Scientist: The target is a bacterial DUF4288 domain-containing protein, with this sequence: MIYRVTARFKPATAGELRRRLDDGTIAAQQPDGQEMVDSLRRAVVKDDGEVMWSERCYCQPPLTHERATILDHYFNDLTTEAIEDYQEYDGRPFMDYLDALVETPTARSDAT

The starting minibinder is: SMLERIRRLNAVGDRIYEPAKRIFEETGDEEALRAFVRRQLERRGQSEPLNVVYVFYSILHKIHEEAEQQ

Co-folded model of the target and the binder:
Amino acid sequence: MIYRVTARFKPATAGELRRRLDDGTIAAQQPDGQEMVDSLRRAVVKDDGEVMWSERCYCQPPLTHERATILDHYFNDLTTEAIEDYQEYDGRPFMDYLDALVETPTARSDAT
Amino acid sequence: SMLERIRRLNAVGDRIYEPAKRIFEETGDEEALRAFVRRQLERRGQSEPLNVVYVFYSILHKIHEEAEQQ
């Protein structure tokens, strides 16, 4: 079944999640790893920092495996709603949001 | 490495899938399935709690995926 997912992202984890979306450590997880990566690459961020995407999942409750192994490390307050098909949502692309967080100098030391 | 660990756990899941599926279909009991997974990982020296969680949910997800595709 396909679900609309909403969650609050943990900004301090941006570097780790951004790297893991590309290095195969999420994608290699069976059976759901590639679906998670593909789904998060379609995600958007709303003005209040809430992240939204659609994802196929076969577990009950929805996303139980994904949460226990991956998603709870990076998100809080995850909710799901069953929907008929994949959807694209309006908002800032989550991948752009992650890139901006990684590229933003916050505590840089030029002495090193 | 994390990738090597994931691949080893995937291999265990593949190896035990059919008997694990049979247990779940016969009992309808997730805890019976989890106990079976834990025992199989114990036999292989891999029964750390996070490994049990990983393999258990990997198998459950696959069981439901196959049922929906049929």
């Amino acid at each position: 079944m396909i679900y609309r997912v909403t969650a609050r992202f943990k900004p301090a984890t941006a570097g780790e999640l951004r790297r893991r979306l590309d290095d195969g450590t999420i994608a290699a997880q069976q059976p759901d790893g590639q679906e998670m990566v593909d789904s998060l690459r379609r995600a958007v961020v709303k003005d209040d920092g809430e992240v939204m995407w659609s994802e196929r999942c076969y577990c009950q409750p929805p996303l139980t495996h994904e949460r226990a192994t991956i998603l709870d490390h990076y998100f809080n307050d995850l909710t799901t709603e069953a929907i008929e098909d994949y959807q694209e949502y309006d908002g800032r692309p989550f991948m752009d949001y992650l890139d901006a967080l990684v590229e933003t100098p916050t505590a840089r030391s030029d002495a090193t | 490495s994390m990738l090597e660990r994931i691949r080893r756990l995937n291999a265990v899941g593949d190896r035990i899938y059919e008997p694990a599926k049979r247990i779940f279909e016969e009992t309808g009991d997730e805890e019976a399935l989890r106990a079976f997974v834990r025992r199989q990982l114990e036999r292989r020296g891999q029964s750390e709690p996070l490994n049990v969680v990983y393999v258990f949910y990997s198998i459950l997800h696959k069981i439901h995926e196959e049922a929906e595709q049929q």

All structures and binding effects here are computed predictions that would need confirming by experiment.

What happens with L3A, S47H and H64R together?

Colleague: They are predicted to weaken binding greatly. In the starting binder, Leu3 on helix 1 rests against target Thr25, His64 on helix 3 lies against target Tyr58, and Ser47 sits in a loop without lasting contact. The mutant cannot be placed reliably on the target, so no single change can be blamed.

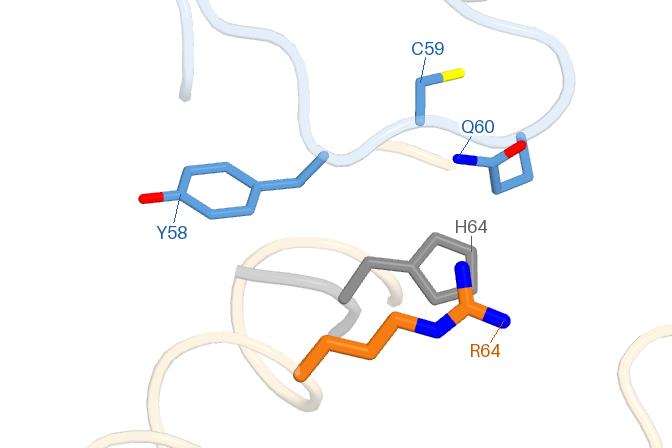
H64R is shown near target Tyr58, Cys59 and Gln60, with the old side chain gray, the new one orange and target residues blue. These views use one predicted model apiece and draw its polar contacts as dashes; a bond that most other predictions lack is treated as absent in the text.

Scientist: What about K62R, H64R and E65K, all on helix 3 of the starting design?

Colleague: This mutant is predicted to improve binding and becomes the best design so far. Binder Arg62 only grazes target Pro31, as lysine does, and Arg64 keeps the contact with target Tyr58. Binder Lys65 also stays against Tyr58 and adds a salt bridge to target Asp32, while binder His61 stops packing against that aspartate. Replacing a negative charge with a positive one beside an acid plausibly explains the gain, though the changes come together.

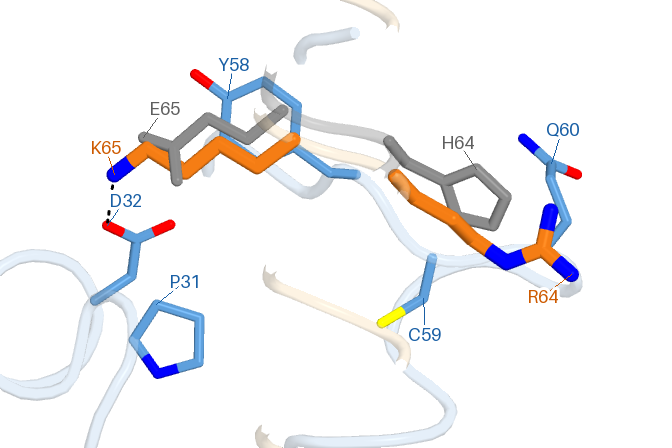
H64R and E65K are shown with target Pro31, Asp32 and Tyr58.

Scientist: With those carried forward, what does R15E do on helix 1?

Colleague: It is predicted to impair binding, so Arg15 stays. The charge reverses, but neither side chain keeps in touch with the target, and the contacts do not explain the loss.

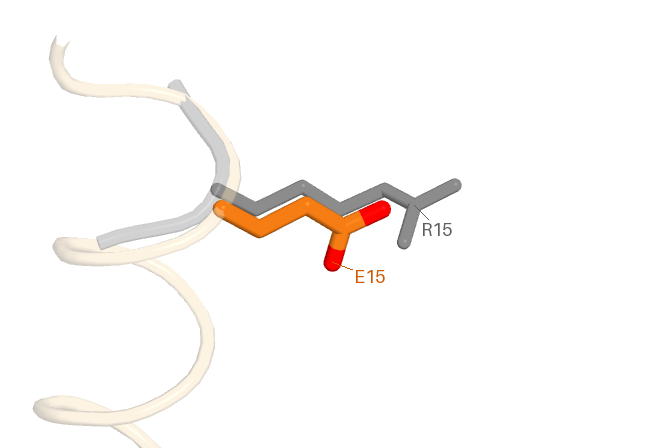
R15E is shown with no target residue close enough to draw.

Scientist: And R62K, returning that position to lysine?

Colleague: The reversal is predicted to weaken binding. Lysine settles against target Pro31, which arginine only brushes, so closer contact need not mean a better design. Why arginine is preferred is unclear, but it stays.

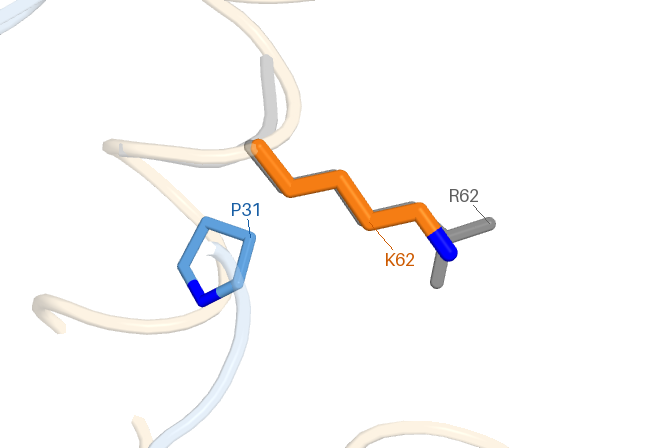
R62K is shown beside target Pro31.

Scientist: How does I6M on helix 1 fare?

Colleague: It is predicted to impair binding severely. Binder Ile6 nestles against target Thr25 and Ala28, whereas the methionine mutant has no dependable bound arrangement. Both residues are hydrophobic, so isoleucine's particular shape may matter.

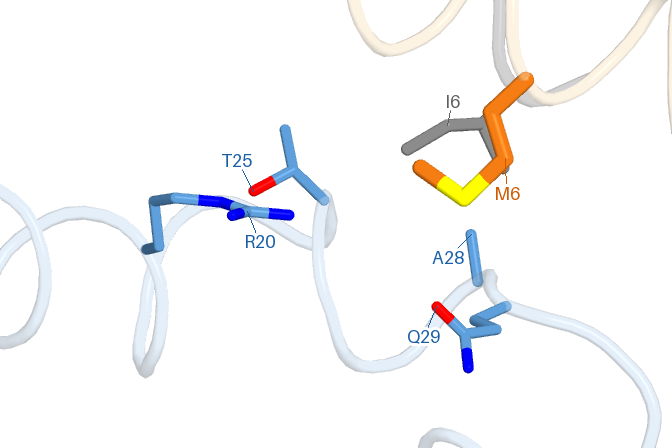
I6M is shown with target Arg20, Thr25, Ala28 and Gln29.

Scientist: What about R8A on helix 1, R39E on helix 2 and S47P in the loop?

Colleague: Together they are predicted to weaken binding, and the mutant is set aside. None of these positions holds a contact with the target before or after. Proline might constrain the loop unfavorably, but that is only a guess.

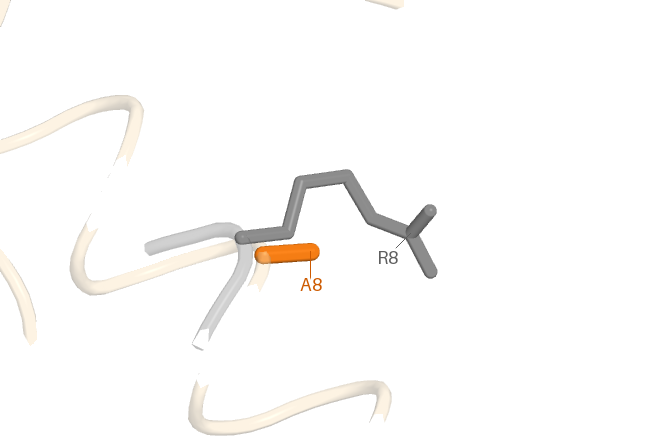
R8A is shown with no target residue within drawing range.

Scientist: What comes of M2I, H61Y and K65E?

Colleague: Binding is predicted to weaken sharply. In the best design so far, Met2 on helix 1 leans on target Arg20 and Thr25. Binder His61 sits among target Pro31, Tyr58, Cys59 and His65, hydrogen bonding to target Asp32 and His65. The mutant's placement is uncertain. Tyrosine may crowd the histidine's site, and glutamate cannot replace lysine in the salt bridge to Asp32, but these effects cannot be separated from that of M2I.

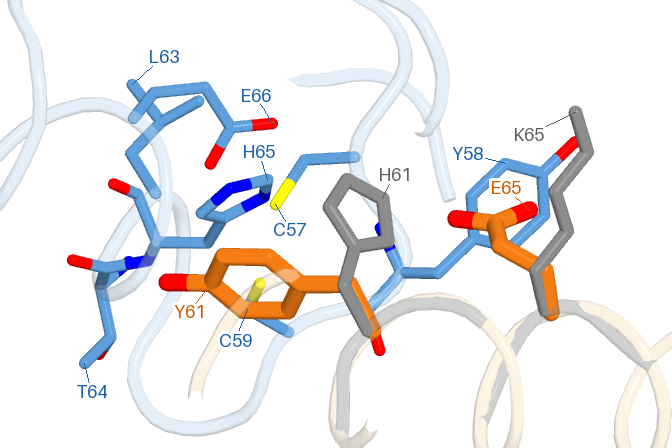
H61Y and K65E are overlaid on the earlier design's pose, near target Tyr58, Cys59 and His65.

Scientist: And N10D, S58A and H61M?

Colleague: These are predicted to impair binding greatly. Binder Asn10 on helix 1 hydrogen bonds to the backbone of target Ala28, and binder Ser58 on helix 3 to that of target Gln30. No trustworthy complex emerges for the mutant. Aspartate, alanine and methionine all lack the side-chain hydrogen bond donors of the residues they replace, so any of them could contribute.

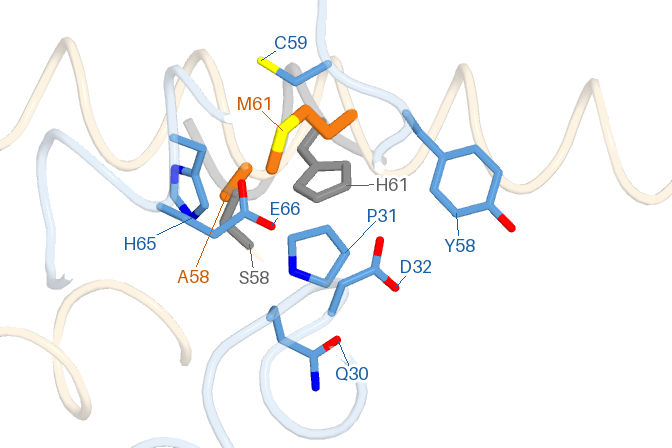
H61M and S58A are shown with target Gln30, Pro31, Asp32 and His65.

Scientist: What does I6E do?

Colleague: Glutamate is predicted to weaken binding drastically, leaving the binder's position unresolved. It puts a charge where isoleucine meets target Thr25 and Ala28, probably a poor match for that surface. Given the methionine result, though, charge is unlikely to be the only constraint here.

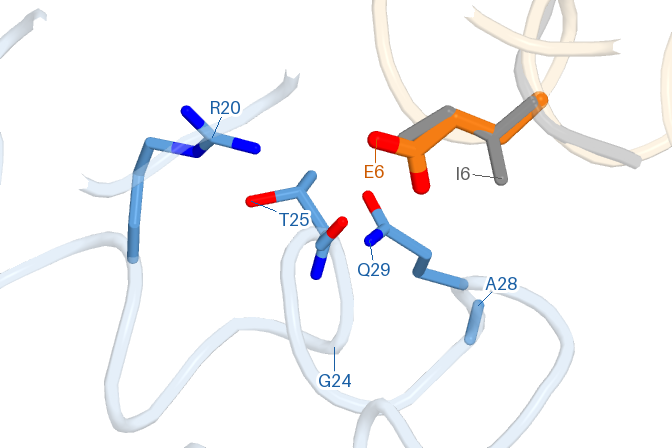
I6E is overlaid on the earlier design's pose, near target Thr25, Ala28 and Gln29.

Scientist: How about R8A, F24L and Y57A?

Colleague: The combination is predicted to impair binding heavily. Binder Tyr57 on helix 3 spans target Thr64, His65 and Ala68, while alanine reaches only His65. Binder His61 also loses touch with target Tyr58. Binder positions 8 and 24 on helix 1 have no lasting target contact, making the missing ring the likeliest cause, although this mutant does not isolate it.

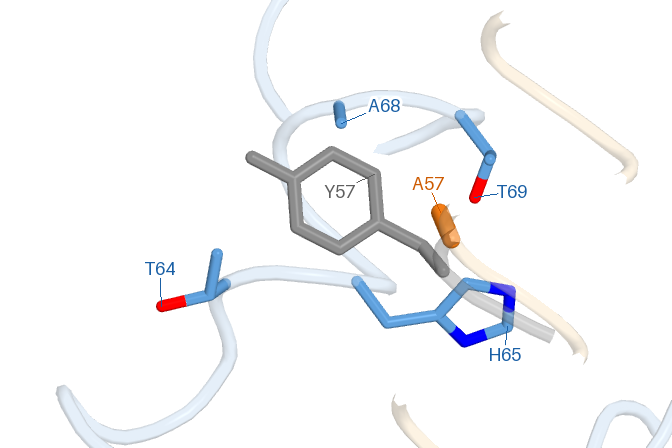
Y57A is shown with target Thr64, His65, Ala68 and Thr69.

Scientist: And L3Y by itself?

Colleague: That is predicted to weaken binding greatly. Binder Leu3 lies against target Thr25, and with tyrosine there is no convincing placement. A larger, rigid ring may fit poorly where the start of helix 1 meets the target.

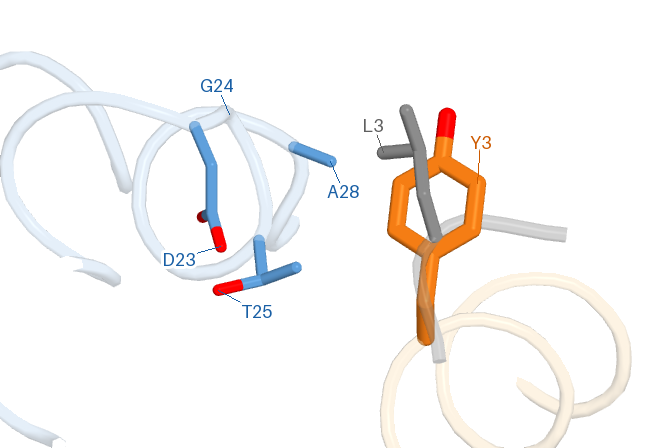
L3Y is shown with target Asp23, Gly24, Thr25 and Ala28.

Scientist: What follows from L3M, N10D and H61N?

Colleague: Binding is predicted to be severely impaired. The changes alter the binder's partners for target Thr25, for the Ala28 backbone, and for Asp32 and His65 all at once. Asparagine can hydrogen bond but may lack histidine's reach. With no reliable model of the complex, each change's share remains unknown.

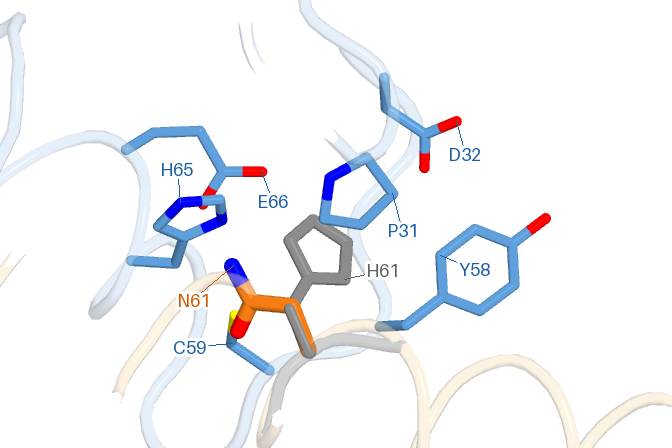
H61N is overlaid on the earlier design's pose, near target Pro31, Asp32 and His65.

Scientist: What about R8A and R39E with L50E on helix 3?

Colleague: They are predicted to strengthen binding, and all three join the best design so far. None of these positions touches the target consistently before or after, so contacts offer no explanation. R8A and R39E also appear with S47P, which suggests that the different outcome comes from adding Glu50, avoiding Pro47, or both.

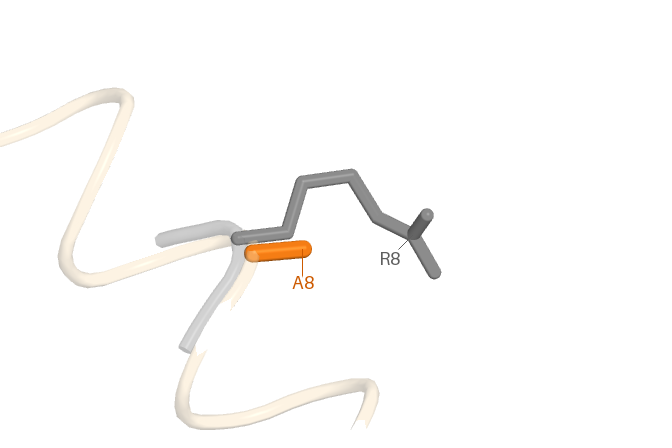
R8A is shown without target residues, as none lies close enough.

Scientist: From there, what does K65T do?

Colleague: It is predicted to weaken binding sharply. Threonine still meets target Tyr58 but loses the packing and salt bridge with target Asp32. Binder His61 gains packing against Asp32, apparently without compensating. This single change supports the value of a long, positive side chain here, and Lys65 stays.

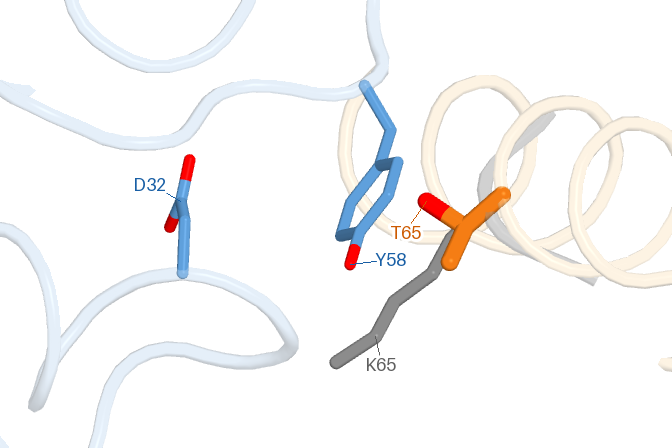
K65T is shown with target Asp32 and Tyr58.

Scientist: And Y54F on helix 3?

Colleague: Phenylalanine is predicted to improve binding and is carried forward. The ring still rests on target Gln29, although removing the hydroxyl removes a hydrogen bond to the backbone of target Gln30. Binder His61 also gains packing against target Asp32. Perhaps that hydrogen bond does not repay the cost of taking the hydroxyl out of water, or its loss lets the helix settle better.

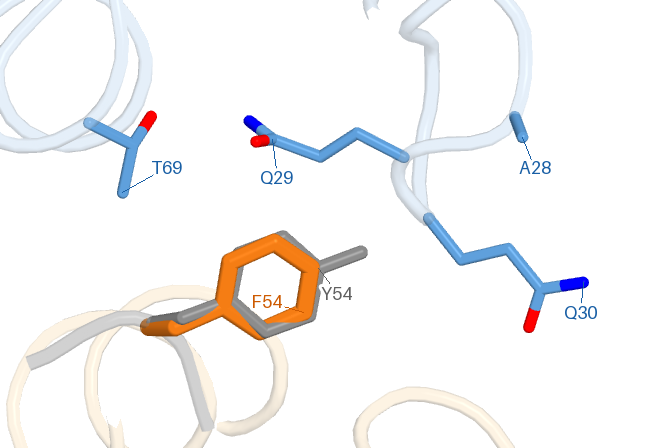
Y54F is shown with target Ala28, Gln29, Gln30 and Thr69.

Scientist: What happens with L3V, H61I and R62F?

Colleague: They are predicted to impair binding greatly, and the mutant finds no well-defined seat on the target. Valine shortens the side chain facing target Thr25, isoleucine cannot make histidine's hydrogen bonds to target Asp32 and His65, and phenylalanine removes a charge near target Pro31. Any of these could matter.

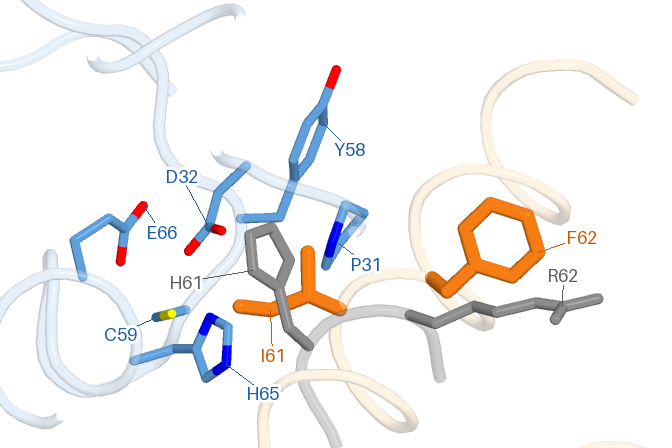
H61I and R62F are shown with target Pro31, Asp32, Cys59 and His65.

Scientist: What does Y57A do alone?

Colleague: It is predicted to weaken binding severely. Alanine again retains target His65 but loses Thr64 and Ala68, and binder Ile6 also parts from target Thr25. This time the change is isolated, suggesting that the broad ring both covers this target helix and helps seat the rest of the binder.

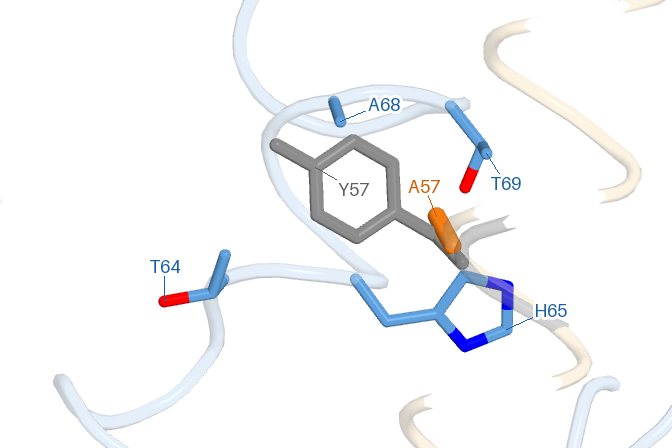
Y57A is shown beside target Thr64, His65 and Ala68.

Scientist: And I6L?

Colleague: Leucine is predicted to impair binding greatly, although it still touches target Thr25 and Ala28. Contacts shift elsewhere: binder Leu3 gains target Gly24, binder Lys65 gains target Pro31, and binder Tyr57 trades target Thr64 for Thr69. Moving the side chain's branch point may nudge the whole binder. A need for isoleucine's shape would also fit the methionine and glutamate results.

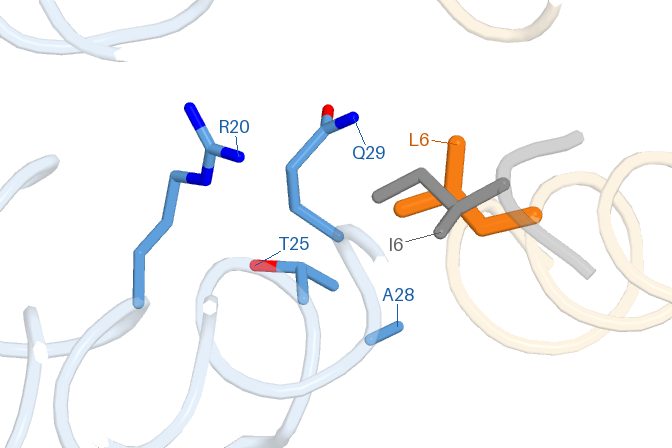
I6L is shown with target Arg20, Thr25, Ala28 and Gln29.

Scientist: Which design is best overall?

Colleague: The one carrying R8A, R39E, L50E, Y54F, K62R, H64R and E65K, which together are predicted to strengthen binding greatly over the start. Its sequence is: SMLERIRALNAVGDRIYEPAKRIFEETGDEEALRAFVREQLERRGQSEPENVVFVFYSILHRIRKEAEQQ

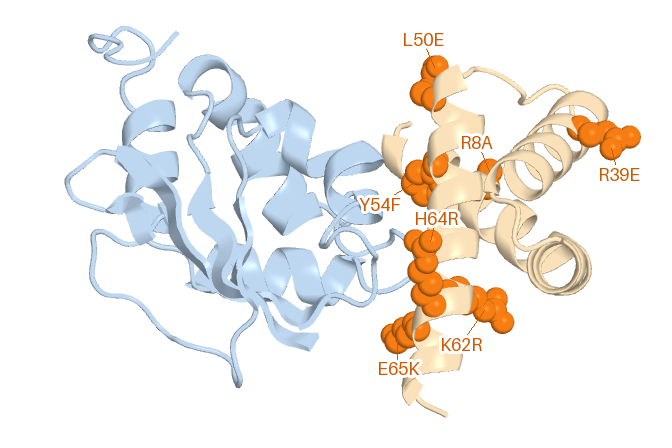
The whole final complex is shown with the target pale blue, the binder pale orange and side chains that differ from the start as orange spheres.

Scientist: So what does this target want from a binder?

Colleague: The predictions favor an interface built from binder helices 1 and 3. On helix 1, hydrophobic Met2, Leu3 and Ile6 gather around target Thr25, with isoleucine preferred over every substitute tried at position 6. Binder Asn10 offers an amide to the target backbone at Ala28 and Gln30.

On helix 3, they favor phenylalanine at 54 against target Gln29, a large ring at 57 across target Thr64, His65 and Ala68, arginine over lysine at 62, and lysine at 65 to pair with target Asp32. Binder Lys65 and Glu68 both lie against target Tyr58. Binder Ser58 hydrogen bonds to the target's Gln30 backbone, and binder His61 to target Asp32 and His65. Both look worth keeping, though, like Met2 and Asn10, they are never changed alone.

The predictions argue against tyrosine at binder position 3, reshaping Ile6, reversing the charge of Arg15, trimming Tyr57 and giving up the salt bridge from Lys65.